Engineer: The target is a DUF3558 domain-containing protein from Amycolatopsis: MDPCSLLDPADRSTAGLNVLGVAKEINGARACDWTVPATFGVTITVDERNGLADLEVARKTATKTKVGGRDALKVADKKAADGTCAVLLGMGEKASVQIDVSNTNFTDTPLACERAVTVAGLAEPKLP

The starting nanobody, numbered sequentially along its chain, is: EVQLVESGGGLVQPGGSLRLSCAASGRTSGPFLMGWYRQAPGKGRELVAGINGFGTLTGYADSVKGRFTISRDNAKNTLYLQMNSLRPEDTAVYYCAFRFSYARPKGGPPSEYWGQGTLVTVSS

Analyst: All structures and binding outcomes here are computed predictions, not laboratory measurements.

Engineer: What does I51L/G59L/R99W/P105M do to the binder?

Analyst: It greatly underperforms the starting design, our reference, in silico. Originally, binder R99 forms a salt bridge with target D82, and binder P105 rests against target N50. The variant has no reliable pose, so contacts cannot explain the loss.

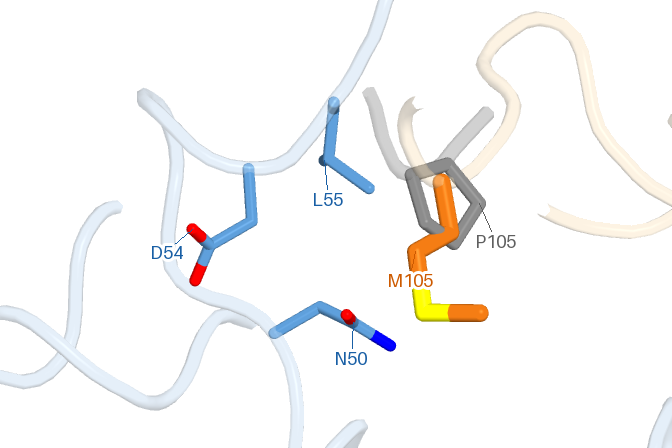
Binder P105M near target N50, D54 and L55, with the old side chain gray, the new orange and target residues blue. These views use one predicted model apiece and draw its polar contacts as dashes; the description keeps to bonds found in a majority of the models.

Engineer: How about G30L/F100L?

Analyst: Predicted affinity is essentially unchanged. Both original residues only graze the target. Binder L30 merely brushes target I26 and binder L100 finds no lasting partner, so neither leucine supplies much packing.

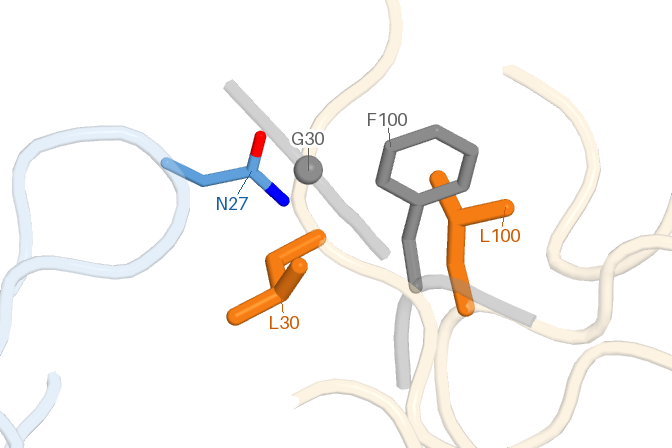
Binder G30L/F100L with target N27.

Engineer: And G50A/R99Y?

Analyst: It roughly ties the reference in silico. Binder A50 in CDR2 sits more closely against target F106, while binder Y99 in CDR3 loses the salt bridge to target D82. That bridge may be dispensable, or the changes may offset each other.

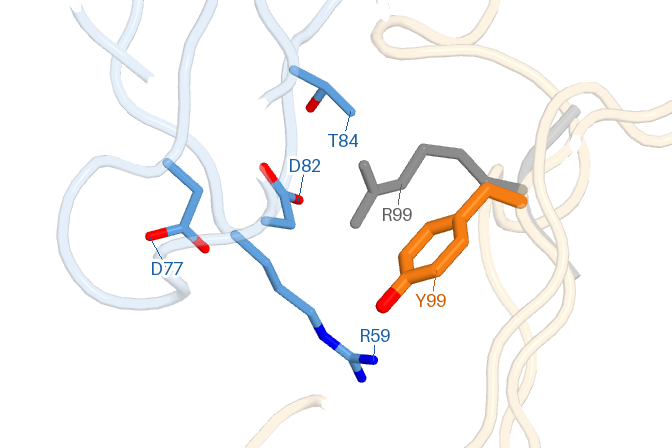
Binder R99Y with target R59, D77, D82 and T84.

Engineer: What happens with F54V/F100D?

Analyst: Little change in affinity is expected. Binder F54 in CDR2 covers target K24, I26 and D33, whereas the smaller valine reaches only D33. Binder D100 stays peripheral. The aromatic ring at binder position 54 appears optional.

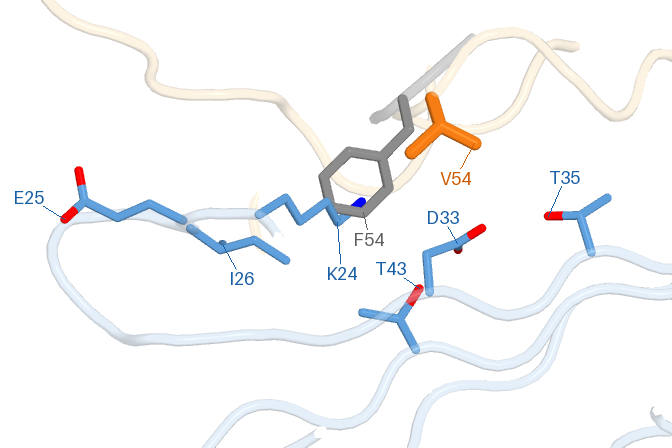
Binder F54V with target K24, I26 and D33.

Engineer: What about G30T/L57K?

Analyst: This is expected to reduce affinity. Binder L57 in CDR2 lies against target F40, S102 and T104. Lysine keeps the F40 and T104 contacts and hydrogen-bonds to the S102 backbone, but neighboring binder T56 lets go of target T35. A charge may suit this patch poorly, though the peripheral G30T could contribute.

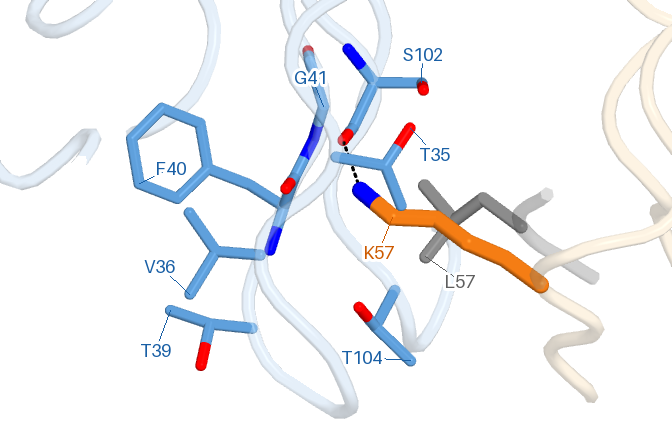
Binder L57K with target T35, F40, S102 and T104.

Engineer: How does G50A/L57Y/G59Y/S111G fare?

Analyst: It underperforms in silico, with no dependable pose to explain why. The tyrosines add bulk where binder L57 and G59 approach target T104 through F106, but crowding is only a guess.

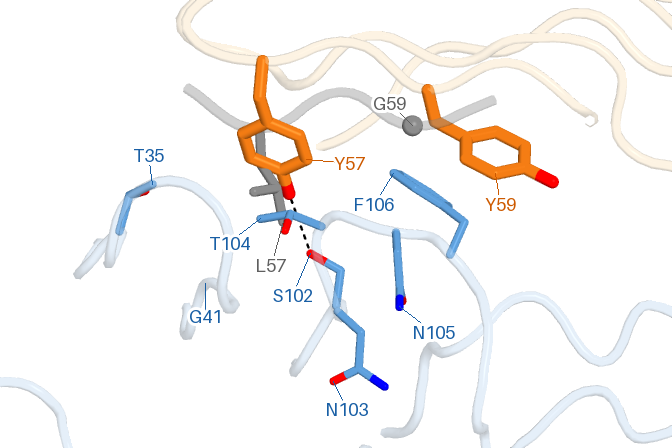
Binder L57Y/G59Y with target S102, T104, N105 and F106.

Engineer: And T56N/G59L?

Analyst: The pair is expected to reduce affinity. It replaces binder T56, which hydrogen-bonds to target T35, and again puts a side chain on binder G59, beside target N105 and F106. The new pose is too uncertain to assign a cause.

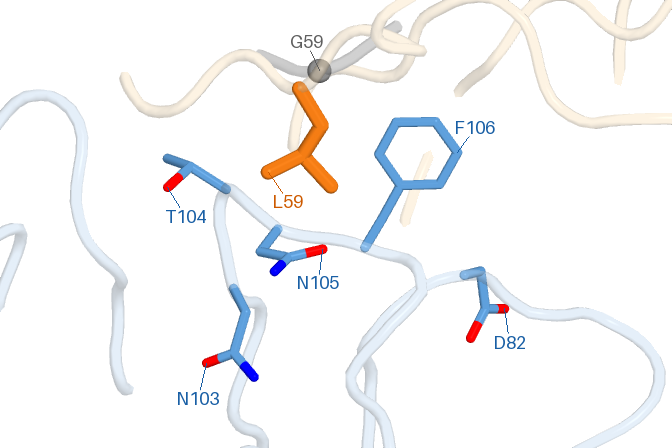
Binder G59L with target T104, N105 and F106.

Engineer: What comes of T58S/R99Y/F100W/S111G?

Analyst: It performs about like the reference in silico. Binder position 99 trades its salt bridge with target D82 for packing against target R59. The other mutated residues only skim the target, which may explain their tolerance.

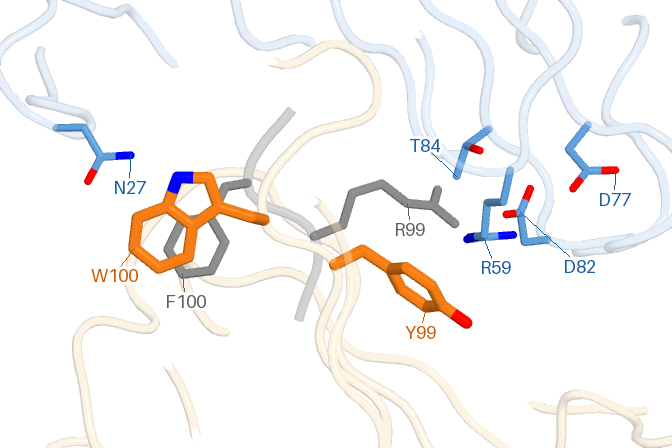
Binder R99Y/F100W with target N27, R59 and D82.

Engineer: What about S29N/F100W/Y102H/K106R?

Analyst: Predicted affinity holds steady. Binder H102 in CDR3 still lies against target V75 and A86, with its hydrogen bond switched from target T84 to D100. Binder R106 preserves lysine's positive charge and its bonds to the backbone of target A53 and D54. Binder N29 and W100 make only marginal contact.

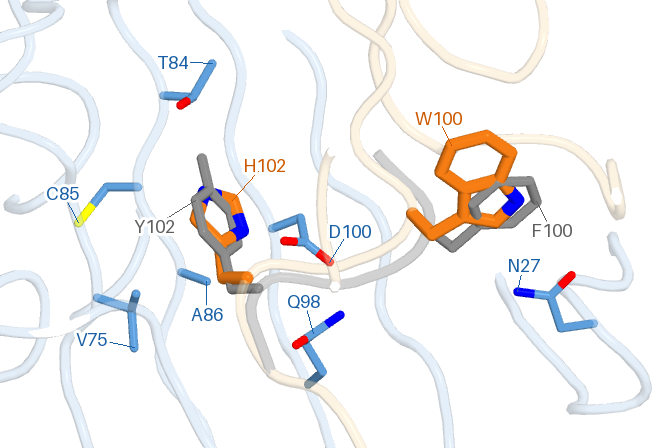
Binder Y102H/F100W with target N27, V75, T84, A86 and D100.

Engineer: What does F54R/A103V do?

Analyst: It underperforms in silico. In the reference, binder F54 lies against target K24, I26 and D33, and binder A103 in CDR3 meets target L55 and V57. Arginine might repel target K24, or valine might be too bulky, but without a trustworthy pose the cause stays open.

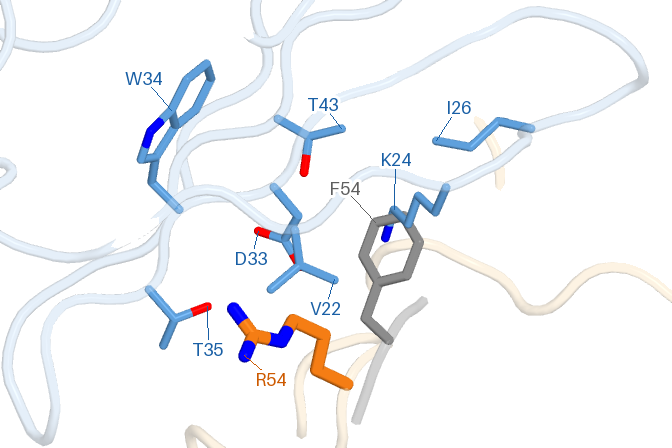
Binder F54R with target K24, I26, D33 and T43.

Engineer: And G50K/E112Y?

Analyst: This greatly outperforms the starting design in silico and becomes the reference. Binder G50 hardly reaches target F106. Lysine lies against that ring and hydrogen-bonds to target S102 and the backbones of D82 and N103. Its long hydrocarbon stem and terminal amine plausibly suit this mix of aromatic and polar groups. Binder Y112 gives up the salt bridge to target R59, and binder R99 loses its bridge to target D82. The contacts point to binder K50, although the mutations are not separated.

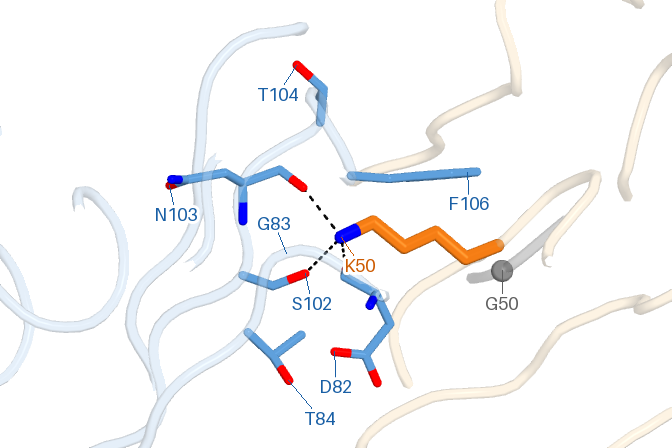
Binder G50K with target D82, S102, N103 and F106.

Engineer: How does G30Q/F54Q/S101Q/R104S compare?

Analyst: It is about level in silico. Binder Q54 gives up packing on target I26 and T43 but hydrogen-bonds to D33, while binder Q101 exchanges a bond to target Q98 for bonds to T45 and D100. Binder S104 loses arginine's salt bridge with target E56 yet keeps the backbone hydrogen bond, which needs no particular side chain. Binder Q30 stays at the edge. Gains and losses may cancel.

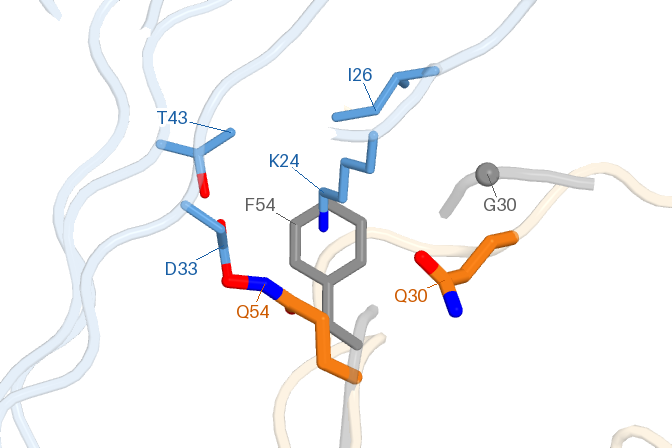
Binder F54Q/G30Q with target K24, I26, D33 and T43.

Engineer: What about K50Y/F54W/G59K/Y112R?

Analyst: It is expected to reduce affinity sharply. Binder Y50 keeps only the hydrogen bond to the backbone of target N103, losing lysine's contacts with D82, S102 and F106. Binder W54 covers much the same patch as before, binder K59 presses on target T104 and F106, and binder R112 pairs with target D82. The broken lysine network is a likely cause, though bulk at binder position 59 may add to it.

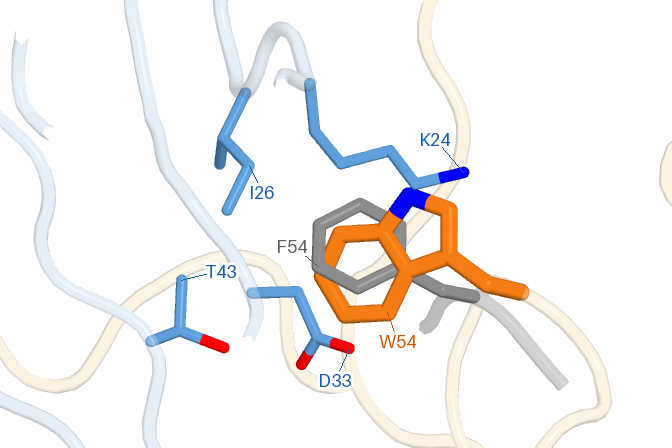
Binder F54W with target K24, I26, D33 and T43.

Engineer: And F54L/G59E/Y102R/R104L?

Analyst: It underperforms by a wide margin in silico, and the pose moves. Binder L54 comes away from the target, binder L104 loses the salt bridge to target E56, and binder E59 only grazes target F106. Binder R102 gains a bridge to target D82 but brings a charge beside the nonpolar target V75 and A86. No single mutation can be blamed.

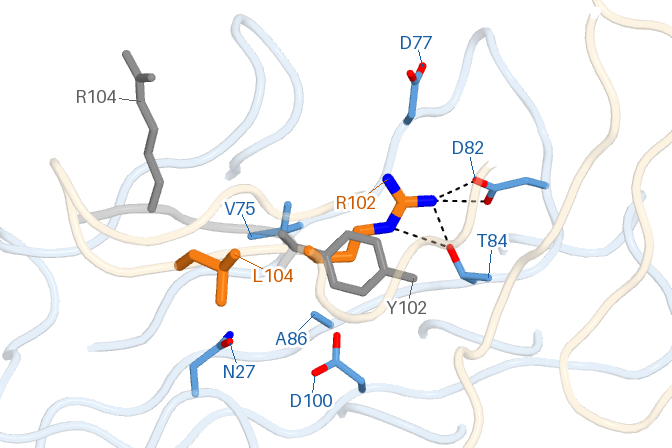
Binder Y102R/R104L with target V75, D82, T84 and A86.

Engineer: What happens with L57F/P105A?

Analyst: It is expected to enhance affinity and becomes the reference. Binder F57 keeps leucine's contacts and also reaches target T39, G41 and N103, while binder A105 in CDR3 loosens the contact proline makes with target N50. The ring's broader coverage may explain the gain, but the two mutations arrive together.

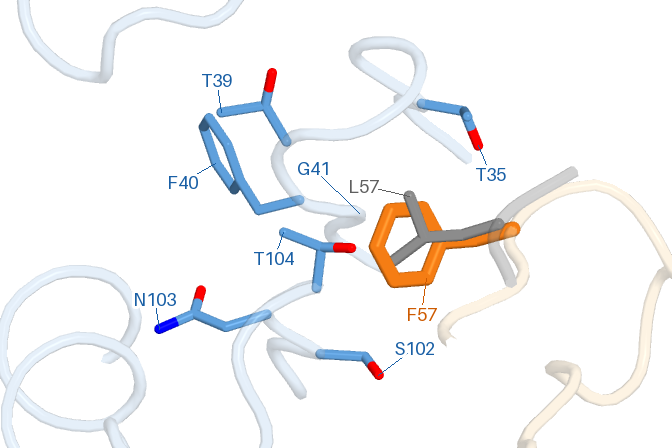
Binder L57F with target T35, T39, F40, G41, S102, N103 and T104.

Engineer: How about K50G/Y102L?

Analyst: This greatly underperforms in silico. Glycine at binder position 50 loses the hydrogen bonds to target D82, S102 and N103 and scarcely meets F106. Binder L102 stays on target A86, trading Q98 and D100 for V75 and C85. Removing the lysine again looks like the costlier change.

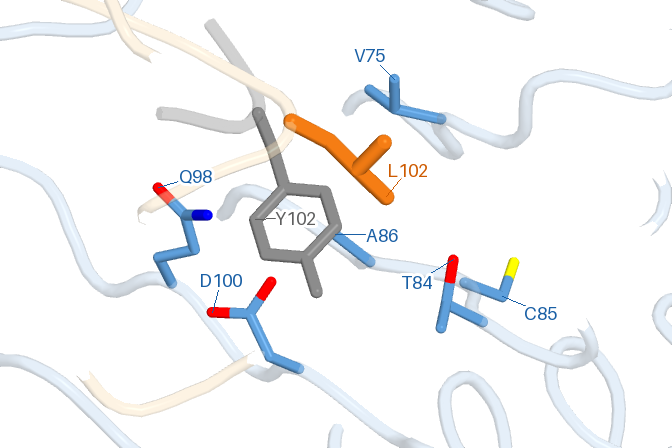
Binder Y102L with target V75, C85, A86, Q98 and D100.

Engineer: And F32Q/F57L/Y102L/A105P?

Analyst: It outperforms the reference in silico and replaces it. Binder Q32 in CDR1 exchanges packing on target I26 and T45 for a hydrogen bond to D100, a natural partner for an amide. Binder L102 leaves target A86, Q98 and D100 for V75, A76 and D77. Binder positions 57 and 105 revert, so the ring at 57 is not essential. Credit cannot be divided, but leucine at 102 is tolerated here, which suggests that K50G drives the previous loss.

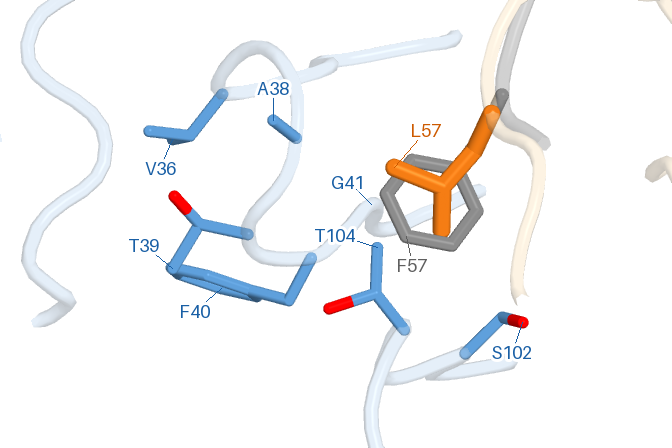
Binder F57L with target T39, F40, G41, S102 and T104.

Engineer: What does T58R/K106D do?

Analyst: It is expected to reduce affinity greatly. Binder K106 in CDR3 hydrogen-bonds to the backbone of target A53 and D54 and lies along D54, L55 and E56. Aspartate holds none of these contacts, plausibly because it is short and repelled by that acidic stretch. The binder settles differently, and its Q32 loses the bond to target D100. Binder R58, like threonine, only brushes target T104, so K106D is the likelier cause.

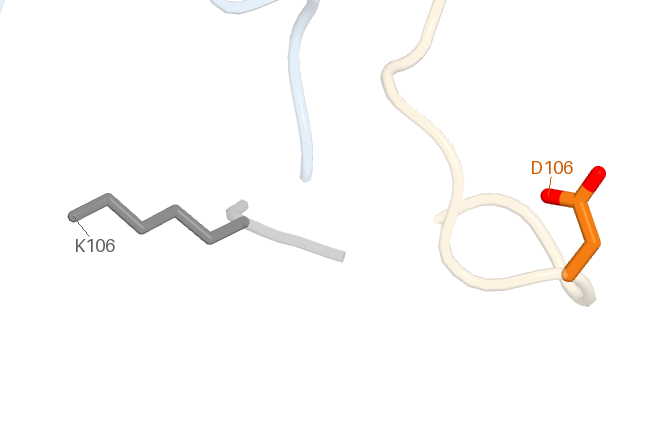
Binder K106D, with the old binder laid onto the new pose and no target residue close enough to draw.

Engineer: Which design is best overall?

Analyst: The one carrying F32Q/G50K/Y102L/E112Y relative to the start, which it greatly outperforms in silico, with a confidently predicted interface: EVQLVESGGGLVQPGGSLRLSCAASGRTSGPQLMGWYRQAPGKGRELVAKINGFGTLTGYADSVKGRFTISRDNAKNTLYLQMNSLRPEDTAVYYCAFRFSLARPKGGPPSYYWGQGTLVTVSS

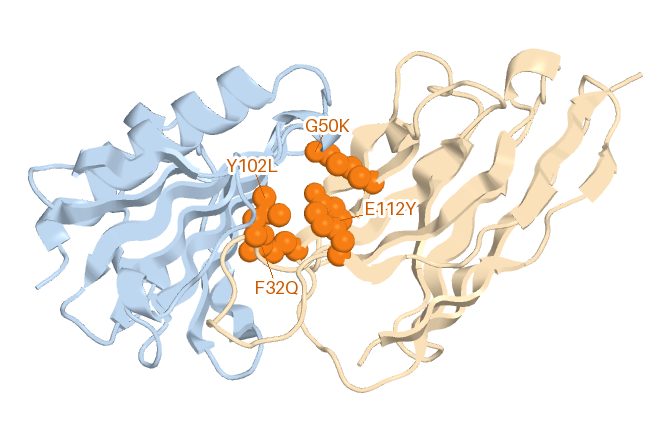
The whole final complex, with the target pale blue, the binder pale orange and side chains that differ from the start as orange spheres.

Engineer: What does this target want from a binder?

Analyst: The predictions favor two anchors. One is lysine at binder position 50, bonding to target D82, S102 and N103 while lying against F106. The other is lysine or arginine at binder position 106, along the acidic stretch from target A53 to E56.

Around them, they favor leucine or phenylalanine at binder position 57 against target F40, binder T56 on target T35, a small binder A103 beside target L55, and a backbone bond from binder position 104 to target E56. The best design also pairs binder Q32 with target D100 and rests binder L102 on target V75. Binder positions 30, 99 and 100 appear more forgiving.

They disfavor replacing binder K50, an acid at position 106, and lysine at 57. Every variant that replaces binder G59 also underperforms in silico, so glycine is the safer choice there. Each preference is inferred from mutations made in combination.